# Designing a nanobody against an Hpt domain

The target is an Hpt domain-containing protein from a Chloroflexota bacterium.

Target sequence: MPLDHSALEKYREFMGEDADAFIADLVQTFLTSAPKALEEMKTLLASEKRAEFVRAAHTLKSNSATVGANELRQLCEMMERQGNTVDAAALGTLLAQAVQEYQQAQNDLKALLGK

Starting nanobody, numbered sequentially rather than by an antibody scheme: QVQLVESGGGSVQAGGSLRLSCAASGNISSFPFIGWFRQAPGKEREGVAALYGKIGTAYYADSVKGRFTVSLDNAKNTVYLQMNSLKPEDTALYYCAAARNLLNADFFGPEGYDYWGQGTQVTVSA

Predicted complex (target, then binder):
């Protein structure tokens, strides 16, 4: 699923000429933080730190919404809602899917920046 | 770990002006967003202005646009809110806030801000 461009394009109406710099700043912040968040979630799952896993999923959900990465957002929402109740294998499957969706979002966001 | 202290509130007649100050204990220019919020009794806290720190441009809610101006003095580590043409509807407790994380910052949404001052009262008489 491609990016939801409306999530970032709303800043163009609001910010005018400043929007390109702001959108680039948002995207680069996301591209730096999201892979670290996904790696942290792998560690938290392996050590059964479920409350911390759910908090990390919540944060990545919100950050994904900000850049319009809606498939990743949906997976993070599922991991947030299920993180204290489903077994580690099921949660690991969701996390593996989130890593794949992050890679697609990364490609789309880099293309948006002309990279 | 950062403290924000507002000052400059007071009472003024409609049509008057006030300048609020937000002094920071840390480097205020390191925050992606500095916001000004207000809360009238019985109402939700609402954003009125936000400063995008990277380029120093401010953005305003429609209700205050053209009347309020944000400025930053890096040497004094202070953000100002100049409020002109004040109306009784501007009566509220005014807060300065700073966001650490650009991704969670909503310009006028308080949930994206991590550090808050104690507030300064502005009262505008008819």
């Amino acid at each position: 699923m491609p990016l939801d461009h409306s999530a970032l394009e709303k800043y163009r109406e609001f910010m005018g000429e400043d929007a390109d710099a702001f959108i680039a700043d948002l995207v680069q912040t996301f591209l730096t933080s999201a892979p670290k968040a996904l790696e942290e979630m792998k560690t938290l799952l392996a050590s059964e730190k479920r409350a911390e896993f759910v908090r990390a999923a919540h944060t990545l959900k919100s950050n994904s919404a900000t850049v319009g990465a809606n498939e990743l957002r949906q997976l993070c929402e599922m991991m947030e809602r299920q993180g204290n109740t489903v077994d580690a294998a099921a949660l690991g499957t969701l996390l593996a899917q989130a890593v794949q969706e992050y890679q697609q979002a990364q490609n789309d966001l880099k293309a948006l920046l002309g990279k | 770990q950062v403290q924000l202290v507002e000052s400059g509130g007071g009472s003024v007649q409609a049509g008057g002006s006030l300048r609020l100050s937000c002094a920071a204990s840390g480097n205020i220019s390191s925050f992606p967003f500095i916001g000004w919020f207000r809360q009238a009794p019985g109402k939700e806290r609402e954003g009125v202005a936000a400063l995008y720190g990277k380029i120093g441009t401010a953005y305003y809610a429609d209700s205050v646009k053209g009347r309020f101006t944000v400025s930053l003095d890096n040497a004094k580590n202070t953000v100002y809110l100049q409020m002109n043409s004040l109306k009784p509807e501007d009566t509220a407790l005014y807060y300065c806030a700073a966001a650490r994380n650009l991704l969670n910052a909503d310009f006028f949404g308080p949930e994206g801000y991590d550090y808050w001052g104690q507030g300064t009262q502005v009262t505008v008489s008819a």

Every structure and binding outcome here is a computed prediction, not a measurement.

1. The first variant changes the binder's leucine 102 to proline. This CDR3 leucine lies against the target's Phe22, Asp25 and Leu26. The mutant is predicted to bind more tightly than the starting design, so it becomes the reference on which later variants are built. Pro102 keeps Asp25, gives up Phe22 and Leu26, and reaches the target's Thr29. That new contact may help, as may the way proline stiffens a loop.

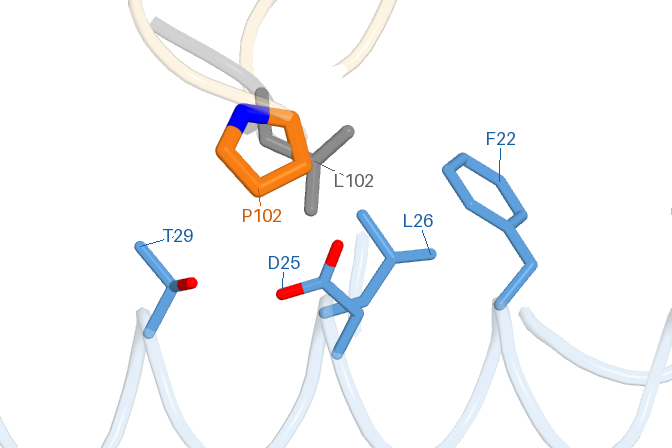
Leucine 102 to proline, with the old side chain in gray, the new one in orange, and the target's Phe22, Asp25, Leu26 and Thr29 in blue. The close-ups each come from a single predicted structure, whose polar contacts are dashed; only those that persist from model to model count as bonds in the text.

2. Next, CDR3 takes leucine 103 to glutamate and phenylalanine 108 to aspartate. Leu103 nestles among the target's Leu26, Thr29, Phe30, Asn63 and Thr66, while Phe108 meets its Phe14. Predicted binding drops sharply relative to the reference, and the binder can no longer be placed reliably. Burying negative charges against largely nonpolar surfaces is probably costly, though either mutation could be responsible.

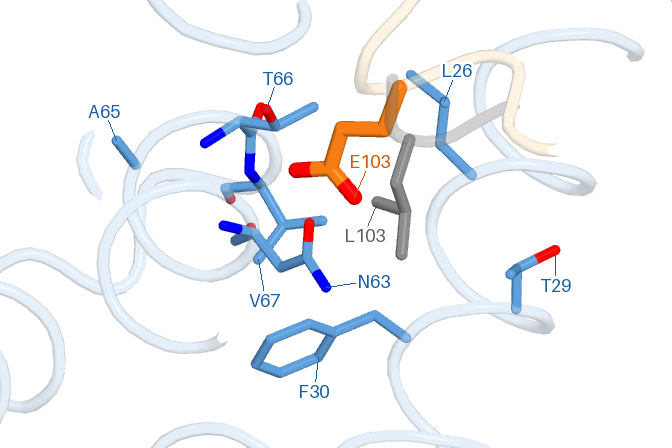
Leucine 103 to glutamate, overlaid on the reference pose near the target's Leu26, Thr29, Phe30, Asn63 and Thr66.

3. This variant changes only phenylalanine 108 to leucine, replacing the ring that touches the target's Phe14. Its computed affinity is lower than the reference's. Leu108 makes no lasting contact with the target, which suggests that being hydrophobic is not enough here: the reach and flat face of phenylalanine seem to matter.

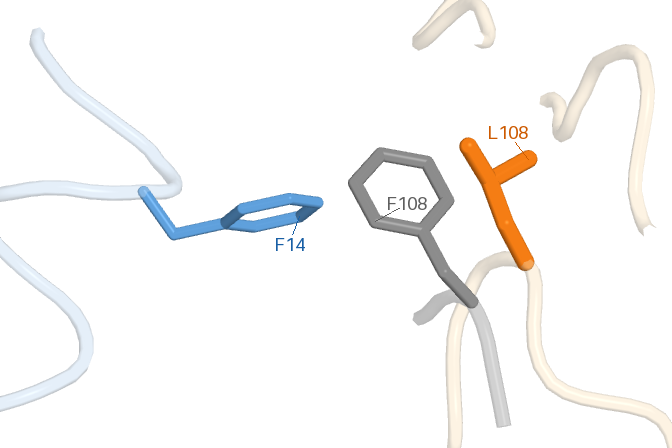
Phenylalanine 108 to leucine, beside the target's Phe14.

4. In CDR1, phenylalanine 33 to tyrosine adds a hydroxyl to a ring resting on the target's Phe22. The model says this weakens the interface. Tyr33 only grazes the target's Phe22 and Leu26. Contacts appear elsewhere, including hydrogen bonds to the target's Asn63 and Tyr11, but the binder's Tyr52, Pro102 and Leu103 lose their packing against Met15, Asp25 and Thr66, respectively. The hydroxyl may fit this nonpolar spot poorly and nudge the whole binder.

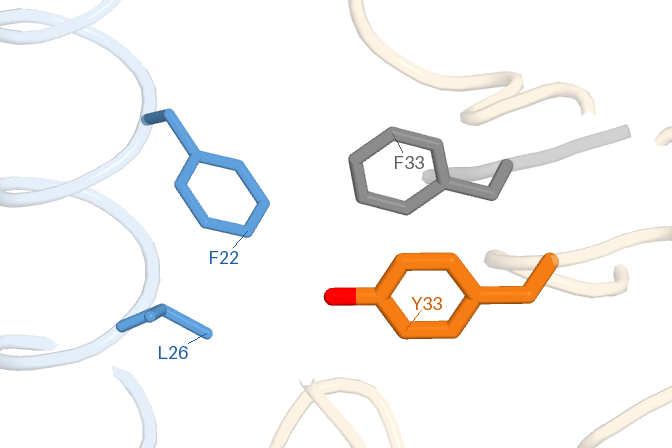
Phenylalanine 33 to tyrosine, with the target's Phe22 and Leu26.

5. Here tyrosine 52 to glutamate is paired with leucine 103 to alanine. Tyr52, in CDR2, contacts the target's Met15 and Phe22 and hydrogen-bonds to its Asp25; Leu103 fills the space by the target's Leu26 and Phe30. The pair leaves the nanobody a much weaker predicted binder, with no dependable bound arrangement. Glutamate may repel Asp25 and alanine probably leaves a cavity, but their effects cannot be separated.

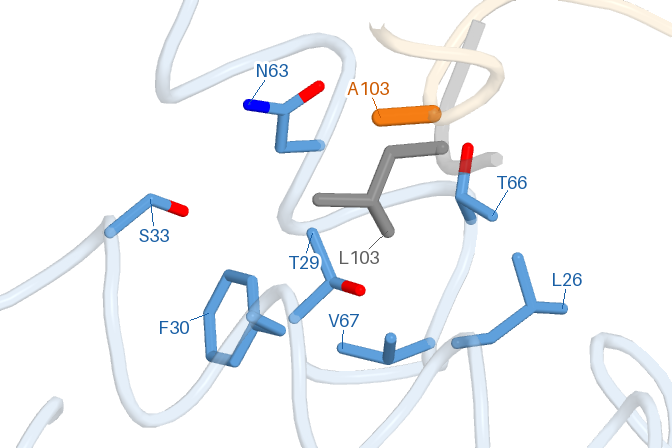
Leucine 103 to alanine, overlaid on the reference pose among the target's Leu26, Thr29, Phe30, Asn63 and Thr66.

6. CDR2 now takes threonine 57 to valine and tyrosine 59 to asparagine. Both original residues hydrogen-bond to the target's Asp18, and Tyr59 also leans on its Phe14 and Met15. This binder is expected to hold the target far less tightly than the reference. Val57 touches Met15 and Asp18, and Asn59 bonds to the backbone of Phe14, while several other contacts shift. Neither new residue hydrogen-bonds to Asp18, a likely cost on top of losing the tyrosine ring.

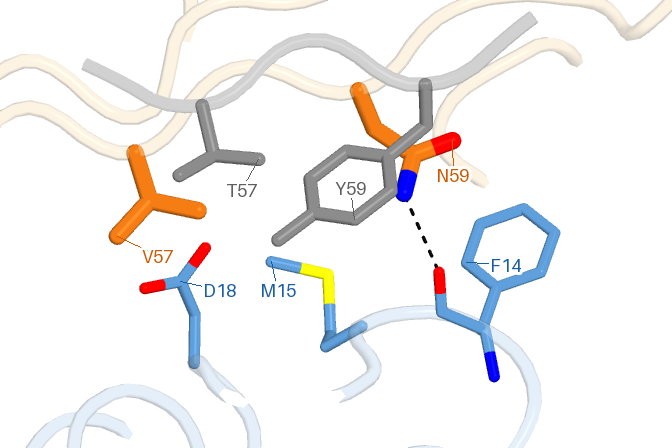
Tyrosine 59 to asparagine and threonine 57 to valine, with the target's Phe14, Met15 and Asp18.

7. The next variant combines lysine 54 to tyrosine in CDR2 with phenylalanine 107 to methionine in CDR3. Lys54 forms a salt bridge with the target's Asp25, and Phe107 sits among its Tyr11, Phe14, Met15 and Phe22. In the model, binding falls steeply, and the pose is too uncertain to read contacts from. Losing a charge pair and a well-surrounded ring together may be more than the interface can absorb.

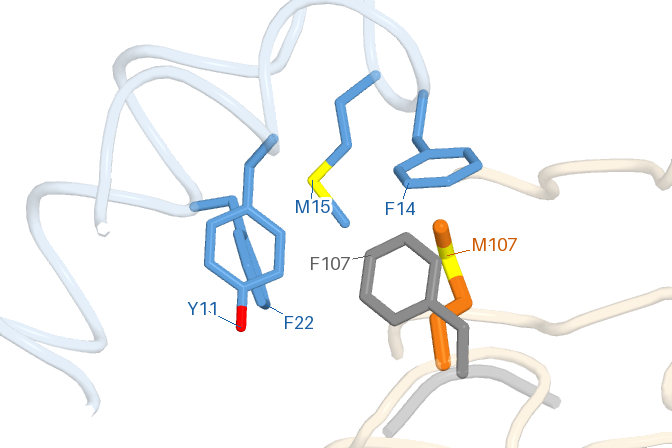
Phenylalanine 107 to methionine, with the target's Tyr11, Phe14, Met15 and Phe22.

8. Proline 102 to glycine comes with phenylalanine 108 to tyrosine. The proline touches the target's Asp25 and Thr29, and the phenylalanine its Phe14. Predicted affinity is far below the reference's, and no trustworthy complex emerges. Glycine removes packing and may loosen CDR3, while tyrosine adds a polar group near Phe14; either or both could account for the drop.

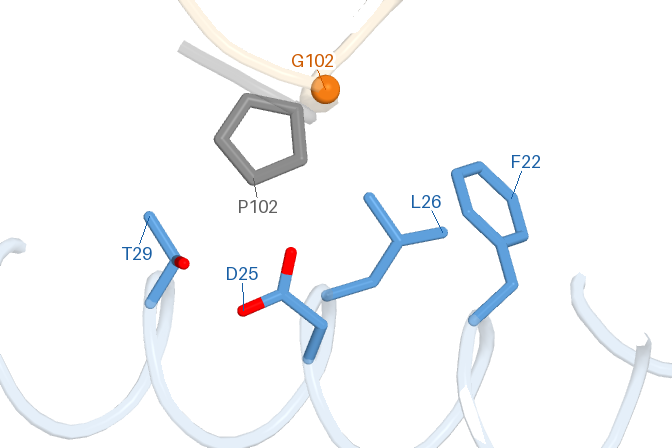
Proline 102 to glycine, with the target's Phe22, Asp25, Leu26 and Thr29.

9. This variant changes tyrosine 59 to histidine and leucine 103 to valine. Tyr59 engages the target's Phe14, Met15 and Asp18, and Leu103 the patch around its Leu26 and Phe30. The model reports a greatly weakened interface and cannot settle on a placement for the binder. Both replacements are shorter than the originals, so they may fail to reach their partners.

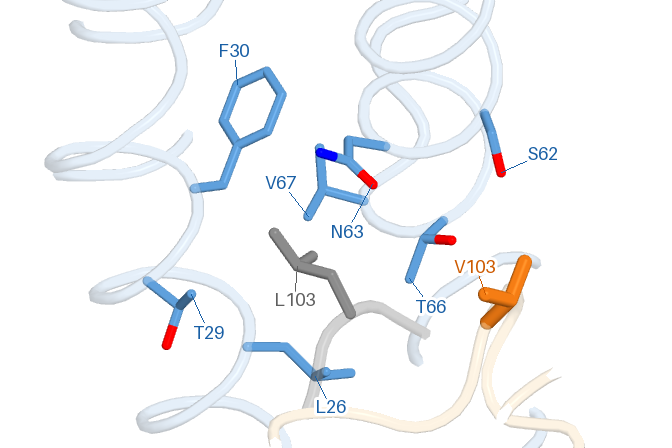
Leucine 103 to valine, overlaid on the reference pose near the target's Leu26, Thr29, Phe30, Asn63 and Thr66.

10. Proline 102 to lysine puts a long, positive side chain where the ring meets the target's Asp25 and Thr29. It makes the nanobody a far weaker predicted binder. Lys102 does form a salt bridge with Asp25 and touches the target's Leu26, but it leaves Thr29. Despite new hydrogen bonds elsewhere, the binder's Thr57 loses its bond to the target's Asp18, and Leu103 stops packing against the target's Thr66. The charge pair apparently cannot repay that rearrangement.

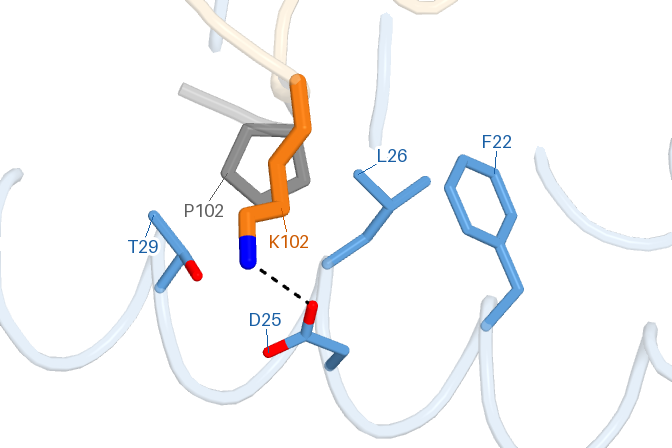
Proline 102 to lysine, with the target's Phe22, Asp25, Leu26 and Thr29.

11. Next come isoleucine 55 to leucine and proline 102 to isoleucine. Ile55, in CDR2, touches the target's Asp18, and Pro102 its Asp25 and Thr29. This variant is predicted to bind more tightly and becomes the reference, carrying both mutations forward. Leu55 keeps the same partner, while Ile102 spans the target's Phe22, Asp25, Leu26 and Thr29, uniting the contacts of the earlier leucine and proline. The binder's Leu103 loses its packing against Thr66. Broader coverage at 102 is a plausible explanation, but neither mutation is tested alone.

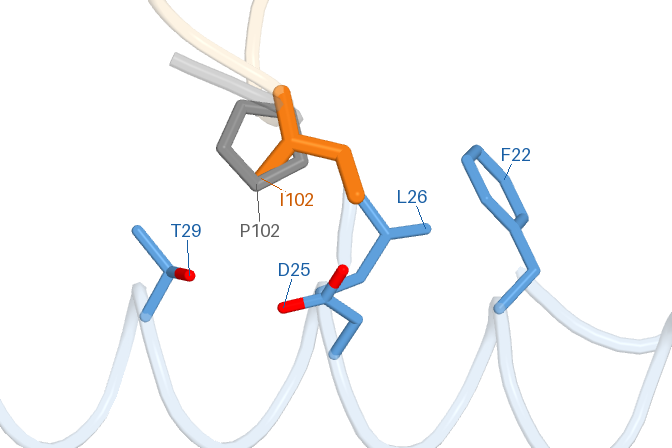
Proline 102 to isoleucine, with the target's Phe22, Asp25, Leu26 and Thr29.

12. Phenylalanine 108 to tryptophan enlarges the ring that meets the target's Phe14. Modelled binding moves down from the new reference. Trp108 finds no stable partner, and the binder's neighboring Phe107 loses the target's Tyr11. Since the smaller leucine also falls short, this position seems to need phenylalanine's particular size and shape.

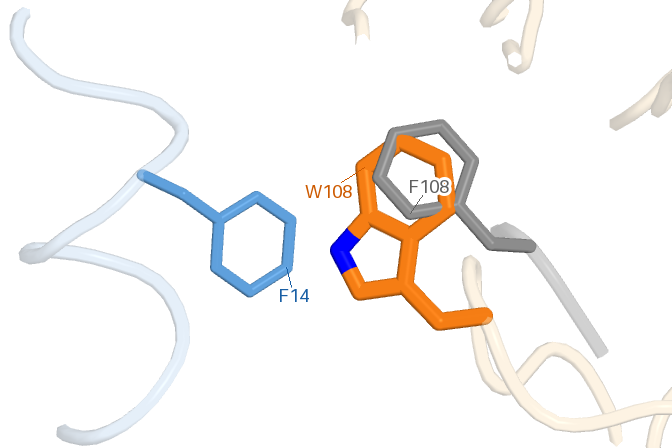
Phenylalanine 108 to tryptophan, beside the target's Phe14.

13. This variant pairs threonine 57 to arginine with phenylalanine 107 to tryptophan. Thr57 touches and hydrogen-bonds to the target's Asp18, and Phe107 contacts its Tyr11, Phe14, Met15 and Phe22. Computed affinity comes out lower than the reference's. Arg57 makes a salt bridge with Asp18 and the binder's Leu55 picks up the target's Ala21, but Trp107 misses Tyr11. Either bulkier residue may fit less neatly than the one it replaces.

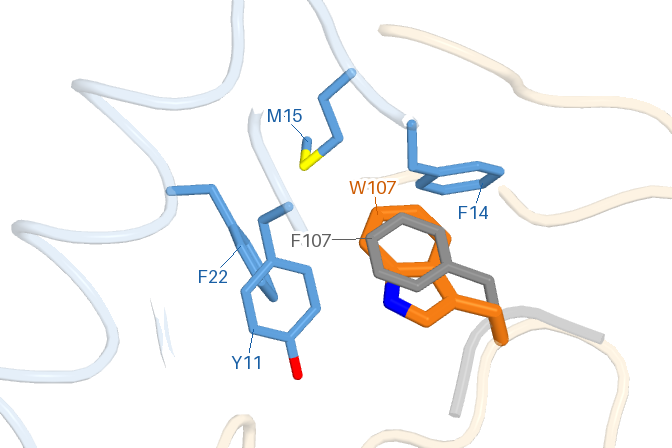
Phenylalanine 107 to tryptophan, with the target's Tyr11, Phe14, Met15 and Phe22.

14. Phenylalanine 107 to methionine now appears alone, replacing the ring amid the target's Tyr11, Phe14, Met15 and Phe22. According to the model, it weakens the interface. Met107 retains only Met15, although the binder's Leu103 regains its packing against Thr66. The lost partners are all aromatic, suggesting that a flexible chain cannot bridge this cluster as a ring does.

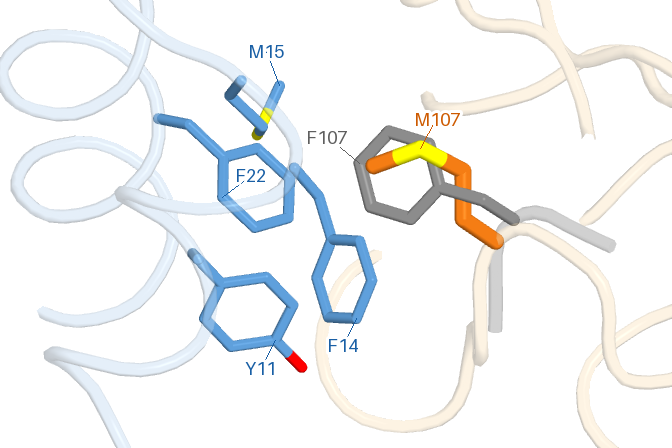
Phenylalanine 107 to methionine, among the target's Tyr11, Phe14, Met15 and Phe22.

15. Threonine 57 to serine is combined with arginine 100 to alanine. Thr57 rests against and hydrogen-bonds to the target's Asp18, whereas Arg100, in CDR3, has no consistent target contact. The result is a stronger predicted binder, which becomes the reference with both mutations. Ser57 keeps the hydrogen bond without the packing, Ala100 stays out of steady contact, and the binder's Leu55 gains the target's Ala21. Dropping a methyl group may let CDR2 settle, but an indirect effect of removing the arginine is also possible.

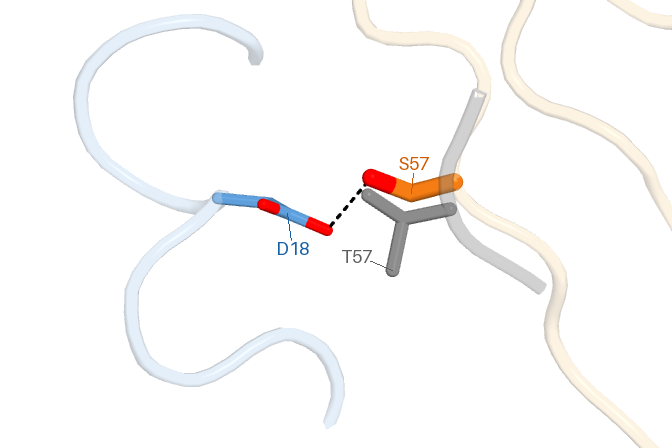
Threonine 57 to serine, beside the target's Asp18.

16. CDR3 takes asparagine 101 to aspartate and glutamate 111 to serine. Asn101 just brushes the target's Thr29, and Glu111 has no regular partner on the target. The variant is expected to bind about as tightly as the reference, which stays unchanged. Neither new residue holds a target contact, so these positions probably tolerate the changes in charge because they lie outside the interface core.

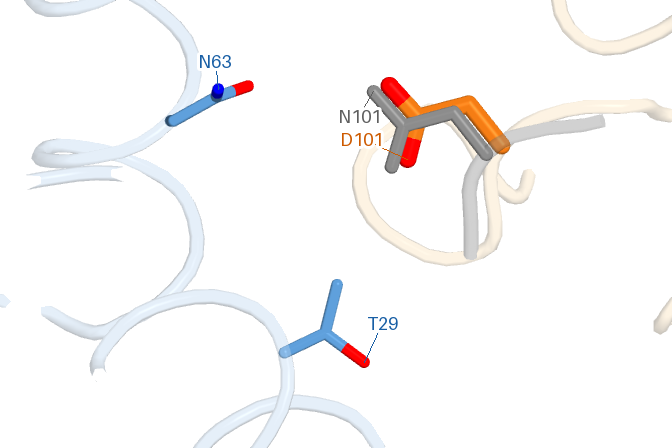
Asparagine 101 to aspartate, with the target's Thr29 and Asn63.

17. This variant changes phenylalanine 33 to tryptophan and phenylalanine 107 to tyrosine. Both rings touch the target's Phe22, and Phe107 also meets its Tyr11, Phe14 and Met15. Predicted binding declines relative to the reference. Trp33 adds Met15, but Tyr107 lets go of Met15 and Phe22, and the binder's Leu55 loses the target's Ala21. The enlarged side chains may be competing for the same space.

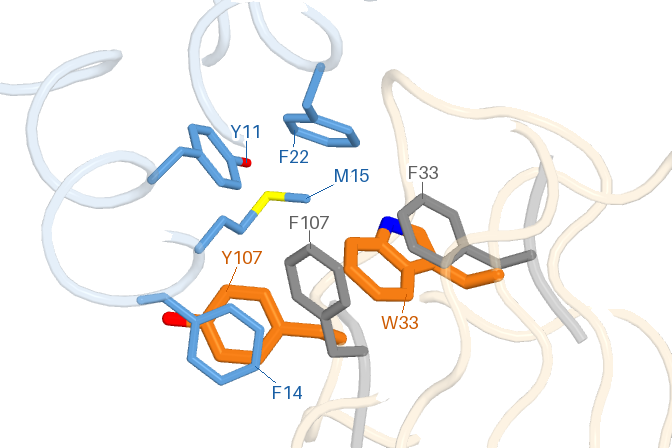
Phenylalanine 107 to tyrosine and phenylalanine 33 to tryptophan, with the target's Tyr11, Phe14, Met15 and Phe22.

The best design overall is variant 15, which has a confidently modelled interface and is predicted to bind far better than the starting nanobody. Its net mutations are isoleucine 55 to leucine, threonine 57 to serine, arginine 100 to alanine and leucine 102 to isoleucine.

Final sequence: QVQLVESGGGSVQAGGSLRLSCAASGNISSFPFIGWFRQAPGKEREGVAALYGKLGSAYYADSVKGRFTVSLDNAKNTVYLQMNSLKPEDTALYYCAAAANILNADFFGPEGYDYWGQGTQVTVSA

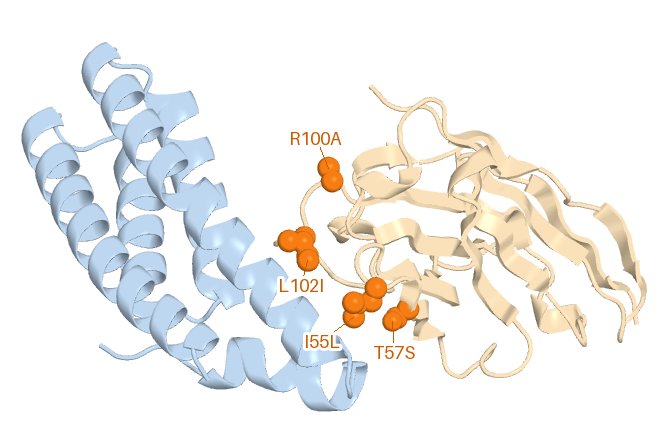
The final complex, with the target in pale blue, the binder in pale orange, and the side chains that differ from the start as orange spheres.

The predictions favor a binder that covers this target's helices with closely fitted nonpolar side chains. Phenylalanines at binder positions 33, 107 and 108 suit the patch formed by the target's Tyr11, Phe14, Met15 and Phe22. Leucine at 103 suits the space by the target's Leu26 and Phe30, though its replacements are only tested alongside other mutations. At 102, the favored designs have a compact nonpolar residue that reaches the target's Thr29, with isoleucine in the best.

In CDR2, the predictions favor hydroxyl groups facing the target's acids: Tyr52 bonds to Asp25, while Ser57 and Tyr59 bond to Asp18. Both tyrosines also contribute ring packing, and the binder's Leu55 lies against the target's Asp18 and Ala21.

The changes to avoid, on these predictions, are resizing the interface phenylalanines or adding hydroxyls to them, shortening Leu103 or Tyr59, and putting charges into the nonpolar core. Both variants that gain a salt bridge, from binder position 102 or 57, lose predicted affinity, so a nearby aspartate is not reason enough to add a positive residue.